Designing a minibinder against a Rathayibacter D-alanine--D-alanine ligase family protein

A phenylalanine sits on a strand of our target, with charged loops and a short stretch of helix nearby. The target is a D-alanine--D-alanine ligase family protein from Rathayibacter, possibly a single domain of it, and the binder has 76 residues. Every structure and outcome here is a computer prediction, not a laboratory measurement.

Target sequence: MLIEQFVVGTEVAVGVLDLGDGPFALPPVEIEPVEGRYTFEARYNAGETRFYTPARLADEVLAEVSRVAVAVHEVLGLRHLSRIDFIVDAAGQPWFFDANVLPGMTETSTVPQAIEASGRYLGDVYSNLARLAATH

Starting binder: GLLKEHYVYDPDSGNTLNKITLERIEEDGQTYFEVSLQIPDPDDPDIYYDKQSFVFEDYKIAERKFDRLIRIQENR

Predicted structure:
Amino acid sequence: MLIEQFVVGTEVAVGVLDLGDGPFALPPVEIEPVEGRYTFEARYNAGETRFYTPARLADEVLAEVSRVAVAVHEVLGLRHLSRIDFIVDAAGQPWFFDANVLPGMTETSTVPQAIEASGRYLGDVYSNLARLAATH
Amino acid sequence: GLLKEHYVYDPDSGNTLNKITLERIEEDGQTYFEVSLQIPDPDDPDIYYDKQSFVFEDYKIAERKFDRLIRIQENR
């Protein structure tokens, strides 16, 4: 959180999924807050958050943030699913600030959006994750 | 341009609680598909604001999100 206060850029969440054959990055999700935070503007621009899946970054930046996300997942010894959070600055440099091993899976959560954008069905992924968890 | 929309109504009053839209948008020469959950203006029920929106590059992905939001809103 403190890192966000000192780094200006695009907030990006990267789901890292491992269904038994090694971890891989899902499409990075951009999180854009909506300007309608003031009372008057809230009446005309009442959205809380706008998500872009994939993030609106150059392909080489998307590849680099994805590579770093997988590396963080592996270095931390995480398994099956994580969400790795970044600020990507104007130069395209990813700044890691959080890793979440129990990411939210609600309508506003980033990981389900990334799973769908990768061409996968949520139910299939959830079933595989449940099977992997049951084998322990 | 608006491609699909779905209104959710209060069963007791018949008033609109929210709506879900699927729109094709152009941004910097690129086509995107935006799924929005919108709420009516408390002072003008003909005006809607985005509560949350989700933008994808692929239509079929956006359409699945649209359908999922409808199921969630109708079952809550």

That phenylalanine is the target's Phe51. The binder's fourth strand pairs with it and its neighbours Thr49 and Thr53, while the binder's helix lies against the target's Glu107, Glu116 and Ala117. Each trial edits the best binder so far, which we call the template.

If Y49H were the only difference from the template, would predicted binding remain the same?

Result: Yes, about the same, so the template stays. On the fourth strand, the binder's Tyr49 rests against the target's Tyr44, while histidine finds no lasting partner. That aromatic contact appears dispensable.

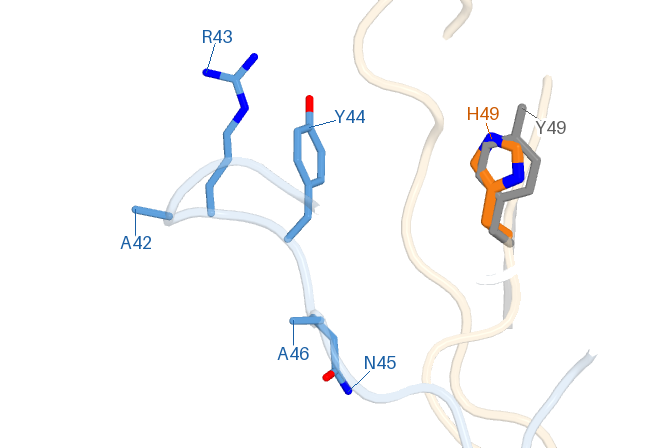
Y49H near the target's Arg43, Tyr44 and Asn45, with the old side chain gray, the new one orange and target residues blue. In every panel, a dashed line is a polar contact in that particular model; only those that persist from model to model count as bonds in the text.

Following K51M, Q52Y, F54M and E57D, how does the binder compare with the template?

Result: It is predicted to bind far worse, with no reliable placement. In the template, the binder's Phe54 nestles among the target's Phe51, Glu107, Thr108 and Gln113. The binder's Gln52 and Glu57 meet the target's Thr108 and Pro54 respectively, and its Lys51 only grazes the target. Losing the well-surrounded ring is a plausible cause, but four edits share the blame.

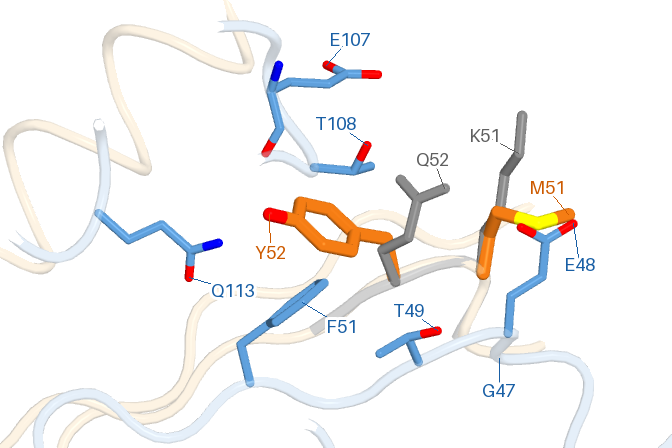
Q52Y and K51M, laid onto the template's pose, near the target's Glu48, Thr49, Phe51 and Thr108.

How is predicted binding affected by F33Y, D50T, K51L and R68H?

Result: Negatively. The binder's Thr50 gains contact with the target's Glu48, its Leu51 makes a backbone hydrogen bond to the target's Thr49, and position 33 stays out of contact. On the helix, histidine loses Arg68's salt bridge to the target's Glu116 and its contact with Leu122. That is the visible loss, though not necessarily the cause.

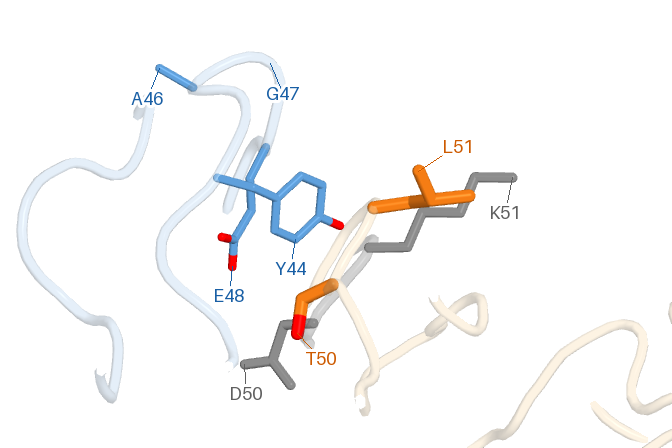
K51L and D50T beside the target's Tyr44, Gly47 and Glu48.

What impact do D43Y, K51W, R64L and R68L have on predicted binding strength?

Result: It falls sharply, and no dependable complex forms. The binder gives up the salt bridges from its loop residue Asp43 to the target's Arg43 and from its Arg68 to the target's Glu116. Its Arg64, near that same glutamate, also loses its charge, and bulky tryptophan enters the pairing strand. We cannot separate these effects.

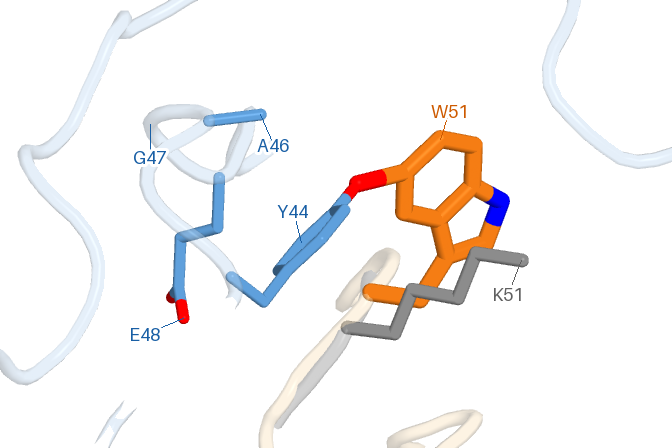
K51W near the target's Tyr44, Ala46, Gly47 and Glu48.

Which direction does predicted binding move with Q30R?

Result: Nowhere much, and the template stays. Neither glutamine nor arginine at this position on the binder's third strand keeps contact with the target, so the added charge probably has nothing to act on.

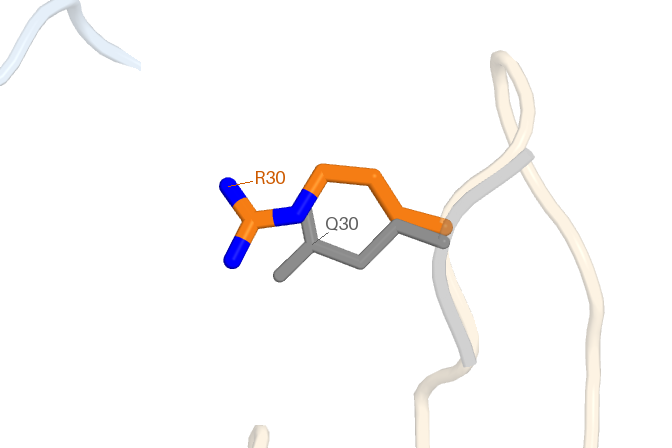
Q30R, with no target residue close enough to be drawn.

Does I61M reduce the binder's predicted affinity?

Result: Yes, greatly, leaving no trustworthy pose. The binder's Ile61 seats its helix against the target's Glu116 and Ala117. Methionine is also hydrophobic, but longer and unbranched, so we can infer that shape matters here.

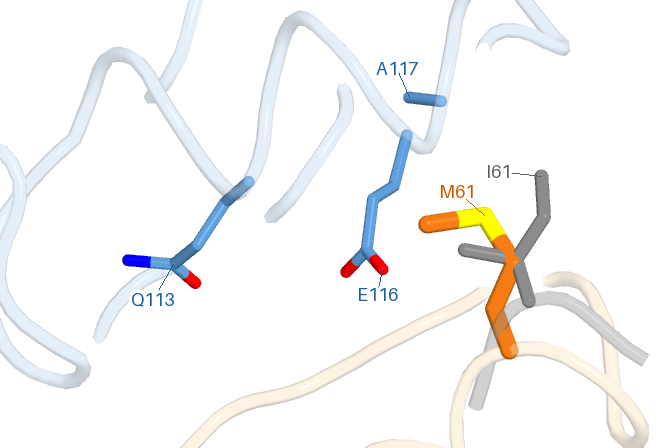
I61M facing the target's Gln113, Glu116 and Ala117.

If D50G, F56D and K65Y were the only differences from the template, would predicted binding hold?

Result: No, it would drop steeply, with the placement uncertain. The binder's Phe56 lies against the target's Thr53, and its Lys65 hydrogen-bonds to the backbone of the target's Glu107. Burying aspartate would be costly, tyrosine may crowd the helix face, and glycine may loosen the strand. Any of these could contribute.

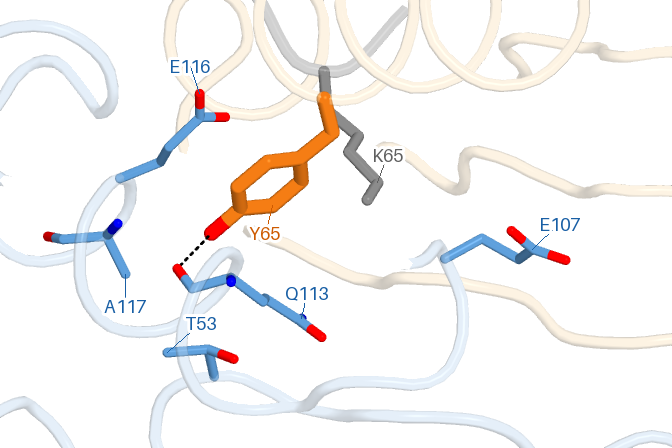
K65Y among the target's Thr53, Glu107, Gln113 and Glu116.

Following E34I, F56L and R64K, how does the binder compare with the template?

Result: It is expected to bind far worse, and finds no convincing position. Isoleucine cannot make the salt bridge from the binder's Glu34 to the target's Arg50, and leucine removes the ring at 56. Lysine preserves the charge near the target's Glu116. No single edit is isolated.

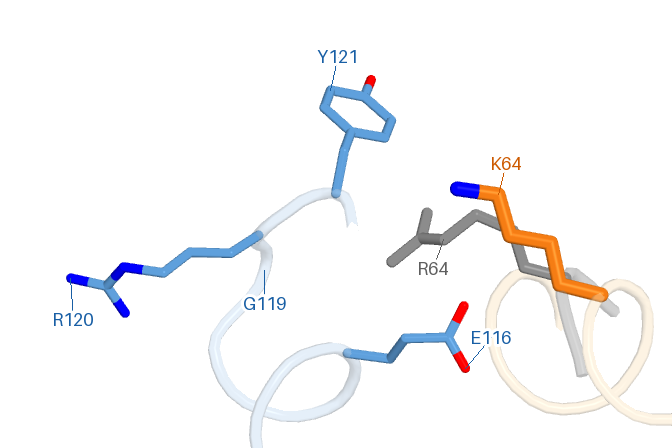
R64K near the target's Glu116, Arg120 and Tyr121.

How is predicted binding affected by D50T, S53A and R68S?

Result: Hardly at all, so the template stays. The binder's Ala53 keeps the backbone bonds to the target's Thr49 and Phe51 and touches Arg50, while Thr50 only brushes the target's Glu48. The binder's Ser68 trades the Glu116 salt bridge for a hydrogen bond to the target's Glu107, which the binder's Leu69 stops touching. That bridge, then, seems replaceable.

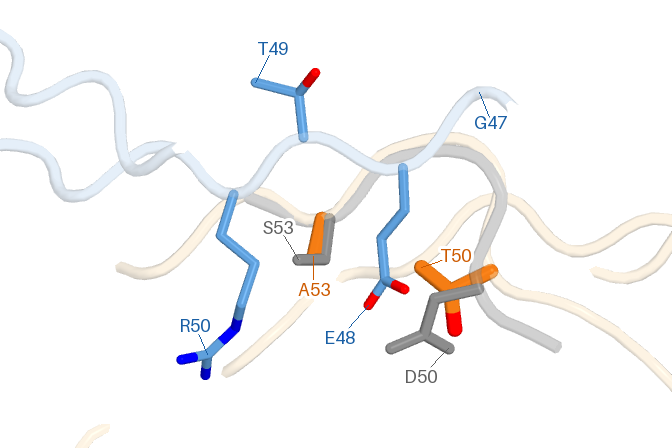
S53A and D50T along the target's Glu48, Thr49 and Arg50.

What impact does F56I have on predicted binding strength?

Result: A large decrease, with no credible docking. This time the loss of the binder's Phe56 is isolated. Aspartate and leucine there also accompanied steep falls, suggesting that the surface by the target's Thr53 needs a broad, flat ring and not just a hydrophobic group.

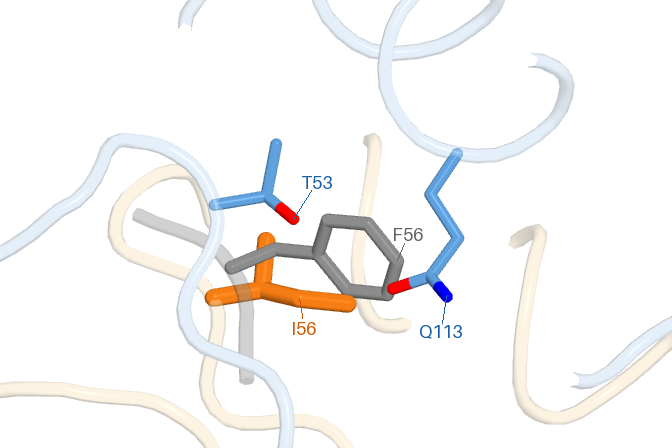
F56I next to the target's Thr53 and Gln113.

Which direction does predicted binding move with E27D, K51S, S53F and V55L?

Result: Downward. The binder's Asp27 keeps the salt bridge to the target's Arg56, and its Ser51 adds backbone bonds to the target's Gly47 and Thr49. Its Phe53 leans on the target's Glu48 and Arg50, while Leu55 loses contact with Arg50. The pose shifts, bringing the binder's Tyr32 against the target's Tyr52 and Arg56. Perhaps the bulkier strand displaces the binder; new contacts need not mean a better fit.

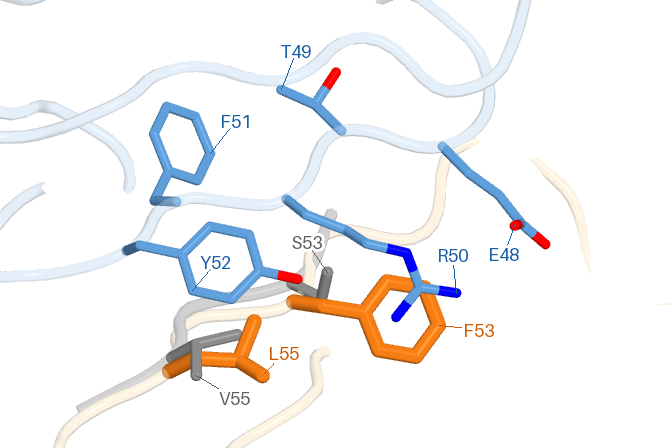
V55L and S53F against the target's Glu48, Arg50, Phe51 and Tyr52.

Do D41Q, Y49M and F54K reduce predicted affinity?

Result: Yes, severely, and the pose becomes unreliable. The binder's Asp41 has no regular partner, and its Tyr49 has already proved replaceable by histidine. Suspicion falls on F54K, which puts a charge where a ring lay against the target's Phe51, though the edit is not tested alone.

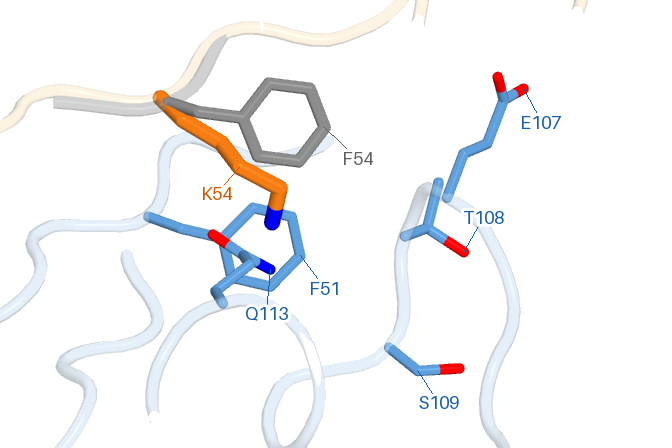
F54K, laid onto the template's pose, among the target's Phe51, Glu107, Thr108 and Gln113.

If Y32K, I61V and R76Q were the only differences from the template, would predicted binding remain the same?

Result: No, it would increase, and all three edits enter the template. The binder's Val61 keeps the contacts with the target's Glu116 and Ala117, consistent with a preference for compact, branched side chains. Position 32 still just skims the target's Arg56, position 76 stays clear, and the binder's Val55 loses contact with the target's Arg50. These contacts do not explain the gain.

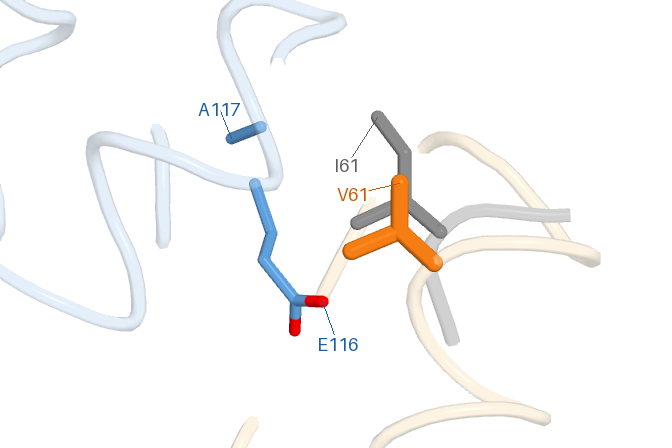
I61V against the target's Glu116 and Ala117.

Following R68Y, how does the binder compare with the template?

Result: It is predicted to bind comparably, and arginine stays. In this template the binder's Arg68 forms salt bridges with the target's Glu107 and Glu116; tyrosine merely rests on Glu107. The binder's Lys65 also loses its bridge to Glu107 and its Ile72 loses contact there, while its Glu27 gains a hydrogen bond to the target's Tyr52. Again, charge at 68 looks optional.

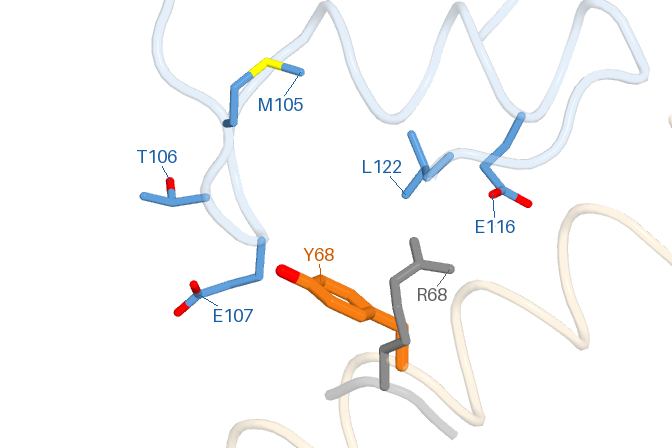
R68Y near the target's Met105, Glu107, Glu116 and Leu122.

How is predicted binding affected by D50N?

Result: Positively, and the edit is kept. The binder's Asp50 has no stable contact in the template, whereas asparagine settles against the target's Glu48. The binder's Ser53 gains hydrogen bonds to the target's Glu48 and Arg50, although its Glu34 now lies near Glu48's like charge. Relief of repulsion may help, but neutral threonine brought no gain in its earlier combinations, so the amide's fit may matter too.

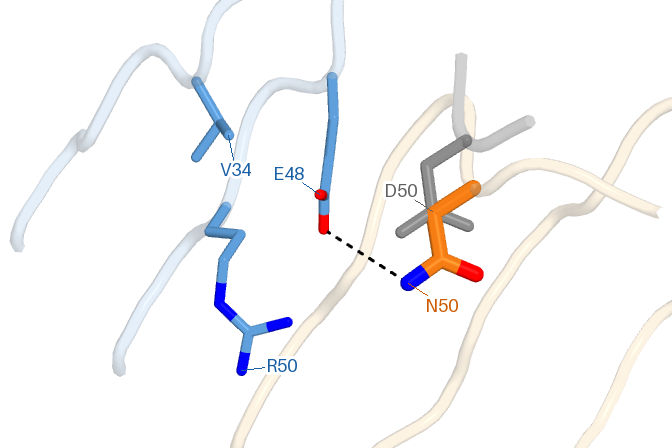
D50N near the target's Val34, Glu48 and Arg50.

What impact do Y49H, K60D and K65Q have on predicted binding strength?

Result: It increases, and the three are carried forward. The binder's positions 49 and 60 hold no contact before or after. Its Gln65 gives up lysine's salt bridge and hydrogen bond to the target's Glu107, and only lightly meets Glu107 and Gln113. The binder's Glu27 and Pro42 gain contact with the target's Tyr52 and Tyr44 respectively, while its Arg68 leaves the target's Leu122. The source of the gain is unclear.

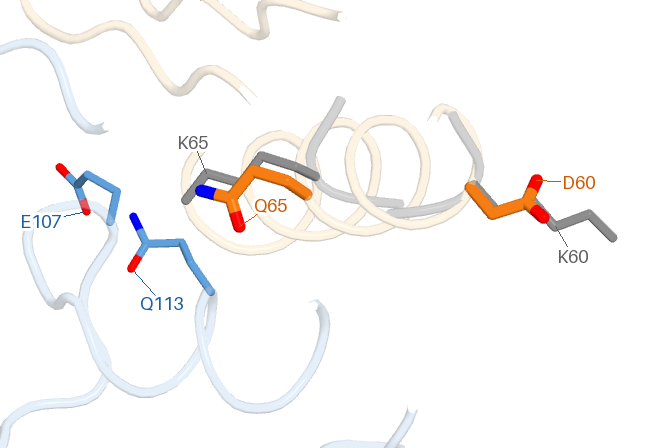
K65Q and K60D, with the target's Glu107 and Gln113.

Which direction does predicted binding move with G1M, D58T, L69V and Q73K?

Result: Upward, giving a new template. The binder's Lys73 forms a salt bridge with the target's Glu107, which glutamine hardly reached, while the smaller Val69 draws back from it. The binder's Leu37 now touches Glu107, and its Gln65 and Arg68 hydrogen-bond to the target's backbone at Glu107 and Met105 respectively. Positions 1 and 58 stay out of contact. The new charge pair is a plausible contributor, but credit belongs to the group.

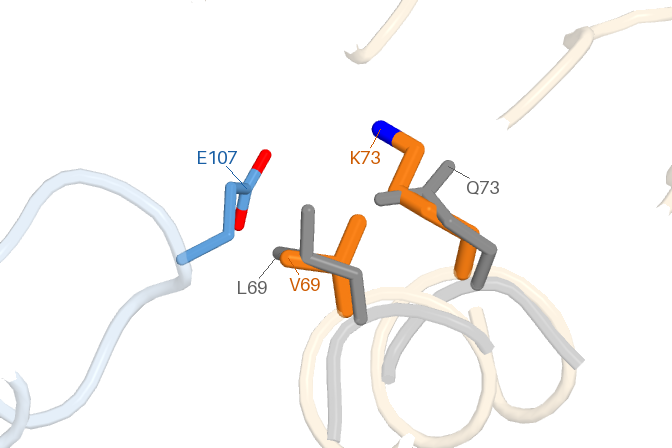
Q73K and L69V beside the target's Glu107.

Does L37M reduce the binder's predicted affinity?

Result: No, it leaves it about as is, and leucine stays. On the binder's third strand, methionine loses leucine's contact with the target's Glu107, which suggests that contact contributes little.

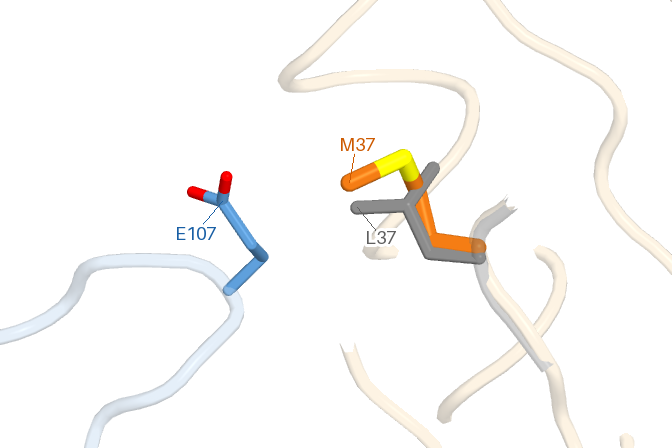
L37M near the target's Glu107.

The best design is therefore the template carrying G1M, Y32K, Y49H, D50N, D58T, K60D, I61V, K65Q, L69V, Q73K and R76Q. It is predicted to bind far better than the start, with a confidently modelled interface.

Final binder: MLLKEHYVYDPDSGNTLNKITLERIEEDGQTKFEVSLQIPDPDDPDIYHNKQSFVFETYDVAERQFDRVIRIKENQ

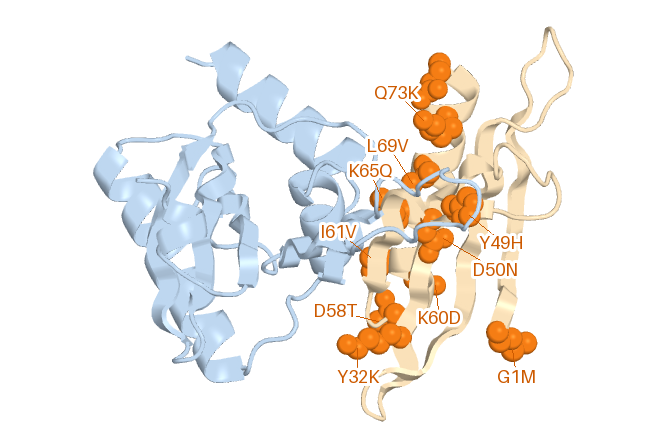
The whole final complex, with the target pale blue, the binder pale orange and side chains that differ from the start as orange spheres.

So what does this target want? The predictions favor a binder strand whose positions 51, 53 and 55 pair through the backbone with the target's Thr49, Phe51 and Thr53. They favor phenylalanine at binder position 56, against the target's Thr53 and Gln113, and, less directly, at 54, against its Phe51. Position 61 suits a compact, branched side chain facing the target's Glu116 and Ala117, and position 50 suits asparagine beside the target's Glu48.

Around that core, the favored design pairs the binder's Glu34, Asp43, Arg64 and Lys73 with the target's Arg50, Arg43, Glu116 and Glu107 respectively, though none of these bridges is tested alone. Binder positions 30, 37, 49 and 68 tolerate some change. The predictions argue against removing the ring at 56, placing methionine at 61 or leaving aspartate at 50, and, more tentatively, against replacing Phe54 or enlarging positions 53 and 55 together.